A glutamate on a surface helix is the landmark of this site on an FkbM family methyltransferase from Xanthobacter. The second binding loop (CDR2) of the starting nanobody gathers around it, offering hydrogen bonds from both backbone and side chain.

Target sequence: MGAAVLADDGGRVINPSHHERGLVAAWLGNAVGTFVDVGAGDPIRGNQTYHLELNGWKGLLIEPSVELAKALETTRKSPVVPVACAGPGAPDTLQLWLLGWEARSHLFPGDQPSGMIRVAARTLDDILAEAGITSFDFLSVDVGGTEADVLSGFTASRFKPRLILVDDRVNFGRSRRLLRAHGYVPVRRTGHNAWFVPRRLARIALADRMTLAWHYGPARLTRRLMRRVMV

Starting nanobody: QVQLQESGGGLVQAGGSLRLSCAASGSGLRYSRMGWYRQAPGKEREFVAAIRLAGTTNYADSVKGRFTISRDNAKNTVYLQMNSLKPEDTAVYYCAVTLLLDYDNYYWGQGTQVTVSS

In silico complex, binder last:
Amino acid sequence: MGAAVLADDGGRVINPSHHERGLVAAWLGNAVGTFVDVGAGDPIRGNQTYHLELNGWKGLLIEPSVELAKALETTRKSPVVPVACAGPGAPDTLQLWLLGWEARSHLFPGDQPSGMIRVAARTLDDILAEAGITSFDFLSVDVGGTEADVLSGFTASRFKPRLILVDDRVNFGRSRRLLRAHGYVPVRRTGHNAWFVPRRLARIALADRMTLAWHYGPARLTRRLMRRVMV
Amino acid sequence: QVQLQESGGGLVQAGGSLRLSCAASGSGLRYSRMGWYRQAPGKEREFVAAIRLAGTTNYADSVKGRFTISRDNAKNTVYLQMNSLKPEDTAVYYCAVTLLLDYDNYYWGQGTQVTVSS
């Protein structure tokens, strides 16, 4: 069964990434657009953009892991950029930890890296400019801990995606501040992803308001302290 | 906006080798897909080999094991190493490039002649 199967309770395991992809598709609607997938990862399983590509979307897949980038090229129609996204002023290359086929700059407790790789590093703005992209619809950022650095190199008000998903569990708060400076507000949280949209498109249900208060309100400081203790 | 310069063609005896080069210039090339096609007299242009940015390669069955495609991303240059050449490989070889998000449009070089004598 392919990635197009939405989460349900008819005897299948329901997980946030299946439900989340359905919610993303519903938000984006049926009109074909352009995506940018930073930290694209596995070409199909748990992928934020594969189902969009099957529906005619075009896009850019950014993935620094050599093995994952090759898998993406073999499986996906969208072009693959095998670089790390970094903030302004970062070196032209970065060293990343290898965890299986994944490449990350951050290690969580229990991670057992198999080595390190050195990869080219570019800001997202530079990658988009060099690709000739002037605007696009959907941004997914999931790079395993340095999402705020990616966003610090991204001028969201210039490219104007309708939806940004950010895995902000490591840098919560900073991602929000960076995106707010470009007119983007949080409207939802699913799993580890915060949803940001231009303020004119913001729609917030009651349940999403309570989730946002948990992640961005007074309880945020408590969760940051707990992460320090549990590291 | 994209310009392609092929080189390396020529006359060679059967069993010999040639190395074709194609230097690309213009905007949008950093993330392009690059490849080679060929056209023999009186025949349709046919696919030979392609290479993608992360190094994934594809070959026509008629050239597998004899031809090797490679690219230098810093120079925007694609190469075709042709070994064990046969008279059937005689053709004009065209460099081809597609740009990001414009997958259906090919930019073509002017071609370079490869002639394999028996």

Every statement about binding here rests on a prediction, and the structures too are computed rather than measured. The nanobody's 118 residues are numbered sequentially, not by an antibody scheme.

The glutamate is Glu73. Nearby, the target presents a nonpolar surface of Leu60, Pro79, Val81, Pro82, Ile127 and Ala131, shared among the three binding loops, and another acid, Glu130, which meets CDR1. Each mutant is compared with the parent sequence, meaning the best design up to that point.

## Mutant 1: L29G

Leu29, in the binder's CDR1, has no lasting contact with the target. Variant L29G shows a gain in predicted affinity and becomes the parent sequence.

Gly29 only grazes target Glu130, but binder Arg30 gains a backbone-to-backbone hydrogen bond with that residue. Binder Tyr31 loses its hydrogen bond to Glu130 and its packing on target Val81 and Ile127. The benefit seems indirect, arising as the loop resettles.

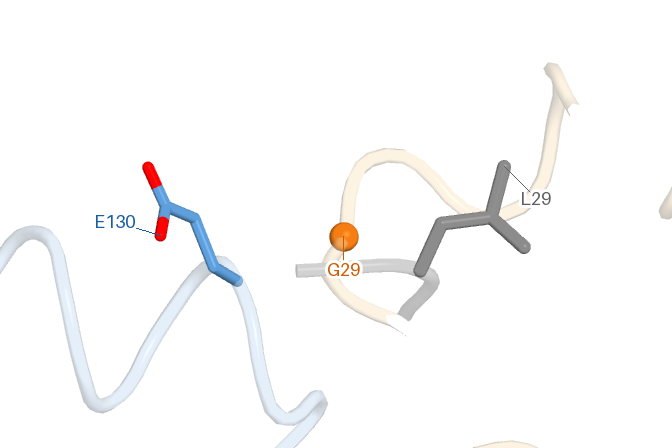
L29G near target Glu130, with the old binder laid onto the new pose, the old side chain gray, the new residue orange and the target blue. In every panel, a dashed line is a polar contact in that particular model; the description keeps to bonds found in a majority of the models.

## Mutant 2: A54N

Binder Ala54, in CDR2, nestles against target Ala69, Glu73 and Pro82, and its backbone hydrogen-bonds to Glu73. The predicted affinity conferred by A54N falls far below that of the parent sequence, so alanine stays.

No reliable bound structure emerges. Asparagine may be too large and polar for a niche that fits a methyl group.

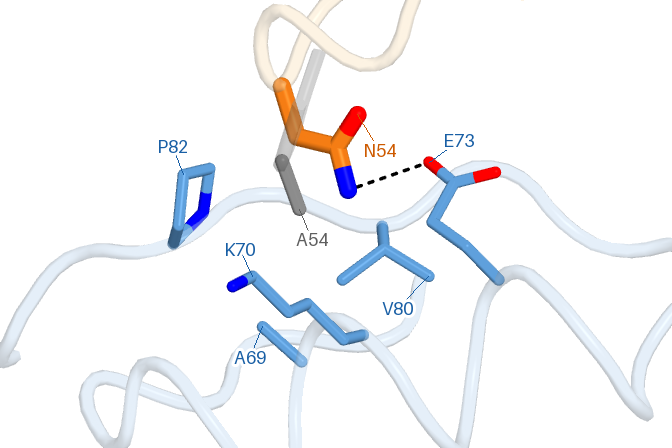
A54N with target Ala69, Lys70, Glu73, Val80 and Pro82.

## Mutant 3: Y103T

Binder Tyr103, in CDR3, rests on target Pro79. The Y103T variant is expected to associate about as readily as the parent sequence, which is retained.

Thr103 makes no persistent contact, while binder Leu101 trades target Gly59 for Ala131. Either the ring contributes little in this setting or the neighboring shift compensates.

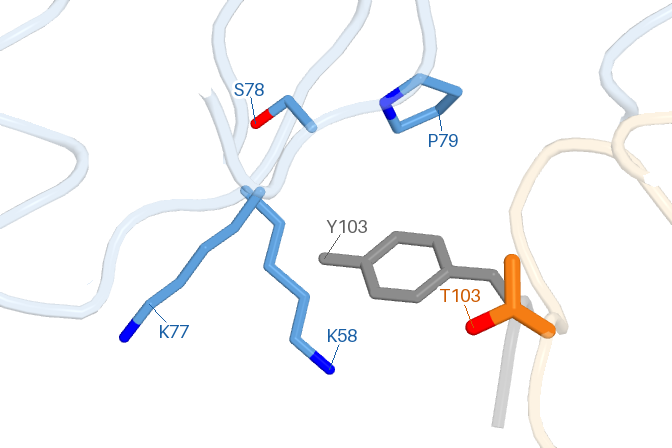
Y103T with target Lys58, Lys77, Ser78 and Pro79.

## Mutant 4: G29I

Binder Gly29 lightly brushes target Glu130. Modelled against the target, G29I brings no appreciable change in affinity, and glycine is kept.

Ile29 is just as peripheral. Binder Tyr31 recovers its earlier contacts, and binder Arg30 loses its backbone bond to target Glu130, suggesting two loop arrangements of similar worth. Since isoleucine does as well as glycine, small size alone cannot explain the earlier gain over leucine.

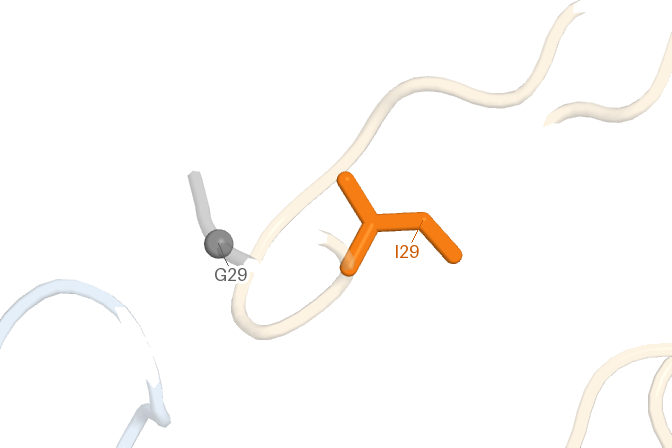
G29I, with the old binder laid onto the new pose and no target residue near enough to draw.

## Mutant 5: G55F

Binder Gly55, in CDR2, skims target Lys70 and Glu73. The computed affinity with G55F roughly equals that of the parent sequence, and the replacement is set aside.

Phe55 makes only glancing contact with Glu73. There is apparently room for a ring, but no surface to bury it against.

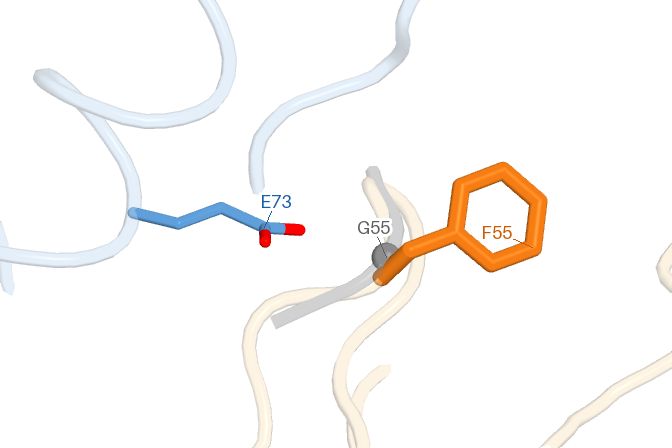
G55F beside target Glu73.

## Mutant 6: R30Y

Binder Arg30 forms a salt bridge and a backbone hydrogen bond with target Glu130, while lying near the like charge of target Arg122. The R30Y variant is predicted to associate more readily than the parent sequence and takes its place.

Tyr30 lies against target Val81, Ile127, Glu130 and Ala131 and hydrogen-bonds to Glu130. Covering this patch and relieving the repulsion probably outweigh the loss of the salt bridge and some CDR3 packing. A salt bridge must be judged together with the charges around it.

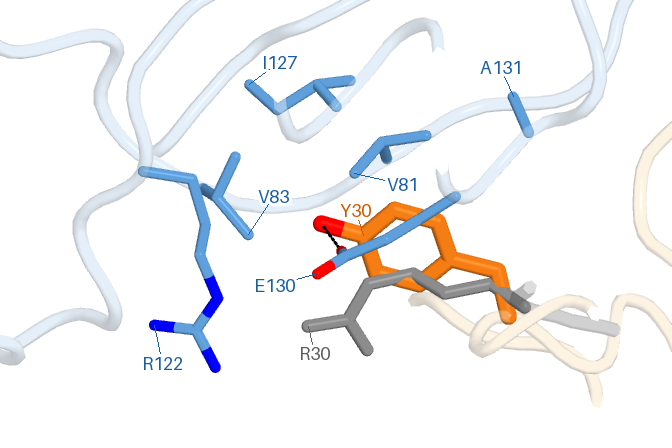
R30Y with target Val81, Val83, Arg122, Ile127, Glu130 and Ala131.

## Mutant 7: G55P

Binder Gly55 still sits at the fringe of target Lys70 and Glu73. Variant G55P shows a large loss in predicted affinity and is discarded.

Pro55 keeps the same faint contacts, and the modest packing shifts elsewhere hardly explain the loss. Proline lacks an amide hydrogen and restricts the backbone, so it plausibly strains the turn that surrounds Glu73.

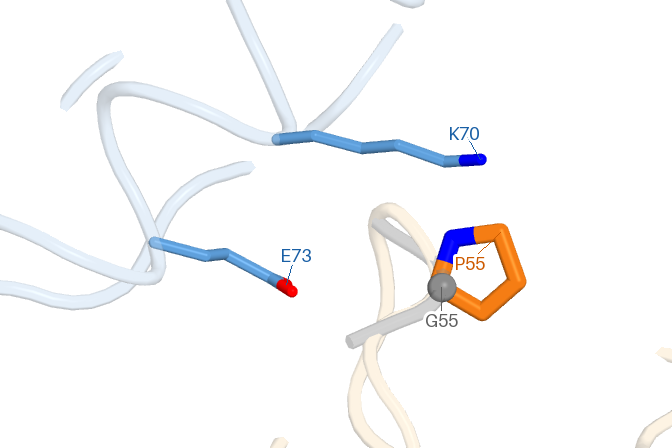
G55P beside target Lys70 and Glu73.

## Mutant 8: L53Q

Binder Leu53, in CDR2, covers target Val81 and Pro82 while its backbone bonds to Glu73. The modelled affinity conferred by L53Q trails that of the parent sequence, and leucine remains.

Gln53 preserves the backbone bond and the Pro82 contact but loses Val81. A polar amide is probably a poorer partner for this hydrocarbon surface.

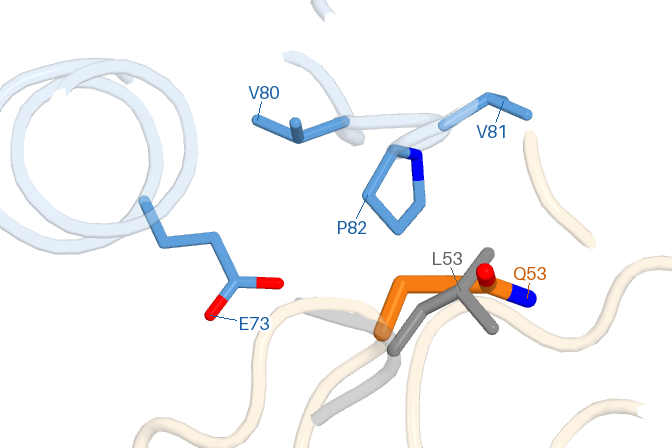
L53Q with target Glu73, Val80, Val81 and Pro82.

## Mutant 9: G28D and L100F

Binder Gly28, in CDR1, just reaches target Glu130 and Ala131, while binder Leu100, in CDR3, sits on target Leu60, Pro79 and Ala131. The variant carrying G28D and L100F is expected to associate less readily than the parent sequence, and neither replacement is kept.

Phe100 meets the same partners as leucine, and Asp28 grazes Glu130. Repulsion between the acids or an awkward fit of the rigid ring could be responsible, but the effects cannot be separated.

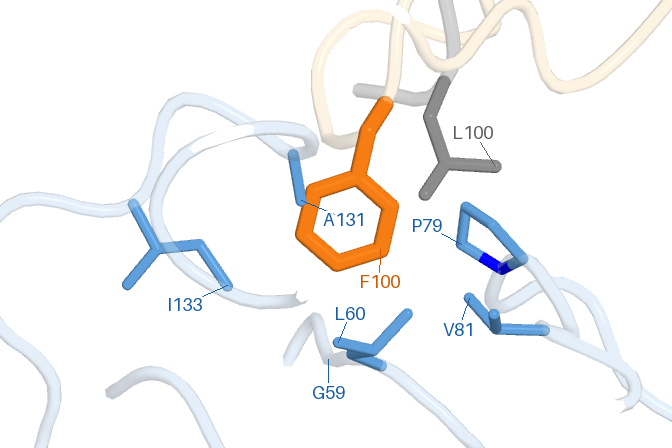
L100F with target Gly59, Leu60, Pro79, Val81, Ala131 and Ile133.

## Mutant 10: L100M

Binder Leu100, against target Leu60, Pro79 and Ala131, is now replaced alone. Variant L100M gives a gain in computed affinity and is carried forward.

Met100 keeps Pro79 and Ala131 but leaves Leu60. In CDR1, binder Gly29 and Tyr30 both gain hydrogen bonds between their backbones and that of target Glu130. The flexible, unbranched side chain may allow that loop to seat more closely.

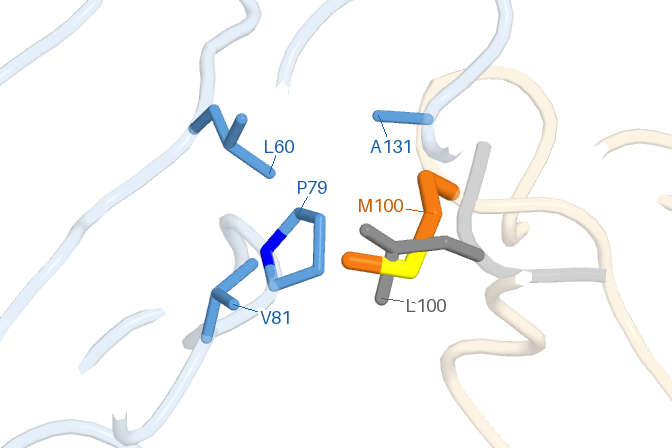
L100M with target Leu60, Pro79, Val81 and Ala131.

## Mutant 11: A54M

Binder Ala54 occupies its niche between target Ala69, Glu73 and Pro82. The predicted affinity with A54M falls short of that of the parent sequence, which stands.

Met54 retains alanine's contacts, and binder Arg33 and Arg52 gain hydrogen bonds to the target backbone. However, binder Tyr30 leaves target Val81 and Ile127, and binder Gly29 loses its backbone bond to target Glu130. The extra bulk may tilt the nanobody at the expense of CDR1.

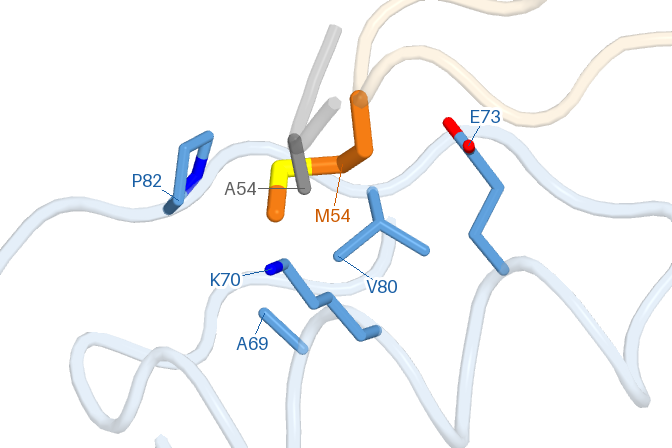
A54M with target Ala69, Lys70, Glu73, Val80 and Pro82.

## Mutant 12: A54E

The same binder alanine, with its backbone bonded to target Glu73, now gives way to glutamate. The A54E variant is predicted to associate far less readily than the parent sequence and is dropped.

Its placement on the target is too uncertain for contacts to be read. Crowding, compounded by a negative charge next to Glu73, is a likely cause.

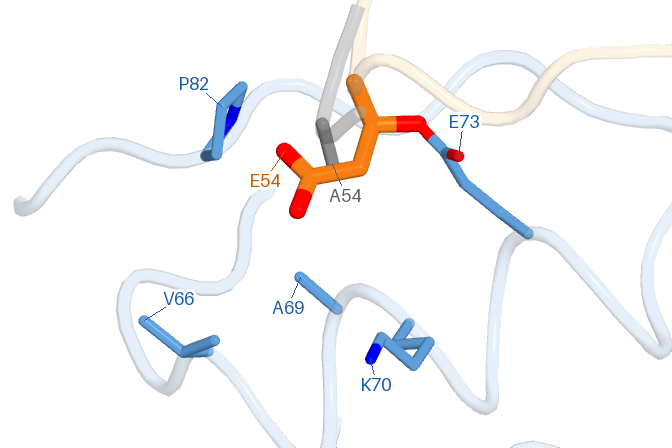
A54E with target Val66, Ala69, Lys70, Glu73 and Pro82.

## Mutant 13: G55S

Binder Gly55 has only marginal contact with target Glu73. Variant G55S leaves the modelled affinity essentially unchanged, so glycine stays.

Ser55 is equally marginal. With serine and phenylalanine both tolerated, the penalty for proline looks like a matter of backbone chemistry rather than size.

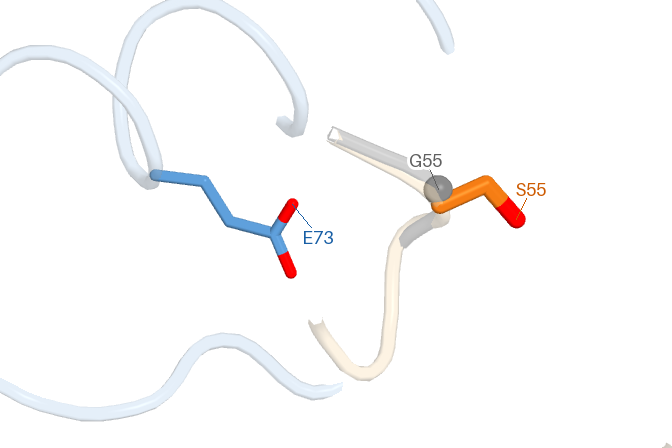
G55S beside target Glu73.

## Mutant 14: L53F and L101S

Binder Leu53 lies on target Val81 and Pro82, and binder Leu101, in CDR3, on target Gly59 and Ile133. The predicted affinity conferred by L53F with L101S exceeds that of the parent sequence, and both are adopted.

Phe53 keeps leucine's contacts. Ser101 exchanges the old packing for contact with target Gly132 and a backbone-to-backbone hydrogen bond with Ala131. Binder Arg52 gains bonds to the backbone of target Arg76 and Lys77, while target Glu130 gains a hydrogen bond with binder Gly29 and loses one with binder Tyr30. A broader ring and a closer approach of CDR3 could each help, but neither replacement can be credited alone.

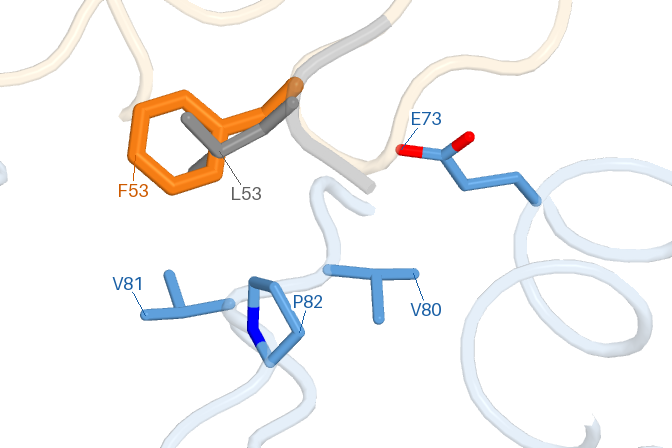
L53F with target Glu73, Val80, Val81 and Pro82.

## Mutant 15: S32T

Binder Ser32, in CDR1, abuts target Pro79. The S32T variant is expected to associate less readily than the parent sequence and is not kept.

Thr32 still meets Pro79, but binder Gly29 loses a hydrogen bond to target Glu130, binder Tyr30 leaves target Ile127, and binder Tyr103 loses its hydrogen bond to target Ser78. The added methyl group may act as a wedge that disturbs both loops.

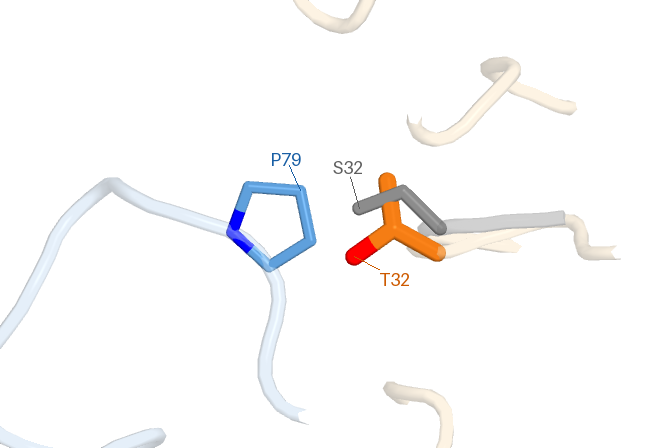
S32T beside target Pro79.

## Mutant 16: R33E

Binder Arg33, in CDR1, now scarcely reaches target Lys77. Variant R33E shows about the same computed affinity, and the parent sequence is retained.

Glu33 finds no stable partner, while binder Ala54 regains contact with target Ala69. The position is probably too far from the lysine for charge reversal to matter.

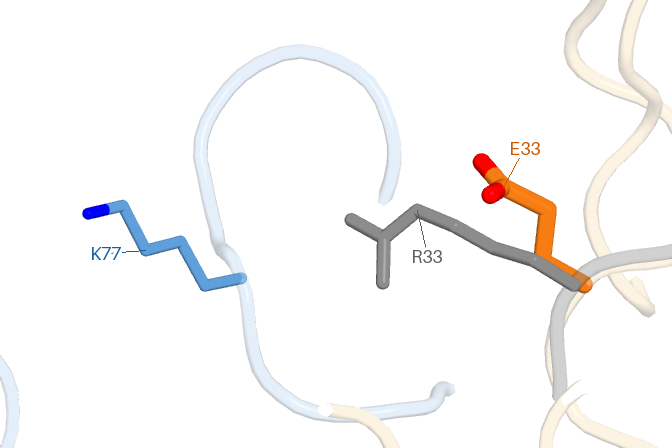
R33E near target Lys77.

## What the site favors

The best design is mutant 14, which carries L29G, R30Y, L53F, L100M and L101S. Its interface is modelled with confidence, and its predicted binding is far better than that of the starting nanobody.

Final sequence: QVQLQESGGGLVQAGGSLRLSCAASGSGGYYSRMGWYRQAPGKEREFVAAIRFAGTTNYADSVKGRFTISRDNAKNTVYLQMNSLKPEDTAVYYCAVTLMSDYDNYYWGQGTQVTVSS

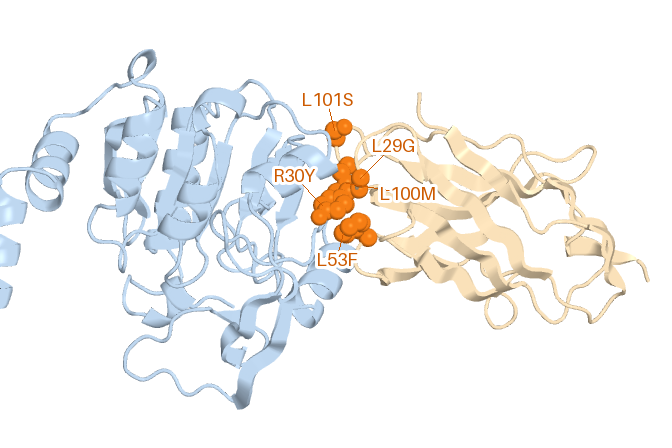
The whole final complex, with the target pale blue, the binder pale orange and the side chains that differ from the start as orange spheres.

The predictions favor a CDR2 whose backbone, from position 53 to 56, hydrogen-bonds to target Glu73. The binder's Thr56 side chain joins in, and its Arg52 bonds to the nearby target backbone. Binder position 53 does best with a hydrophobic side chain over target Val81 and Pro82, and binder position 54 with alanine, the smallest residue tried there.

In CDR1, they favor tyrosine at 30, covering target Val81, Ile127 and Ala131, along with backbone bonds to target Glu130 and a small serine at 32 against target Pro79. In CDR3, they favor flexible, nonpolar methionine at 100 and, at least alongside binder Phe53, serine at 101. Binder Tyr103 and Asp104 meet target Lys58 in the final model, though the tyrosine is dispensable in an earlier parent sequence and the aspartate's salt bridge is untested.

The predictions argue against larger residues at binder position 54, especially polar or acidic ones, and against proline at 55, glutamine at 53, threonine at 32 and arginine at 30 near target Arg122. Little is gained by changing side chains that hardly reach the target, as at 33 and 55, while added bulk at close-fitting positions can cost contacts in another loop.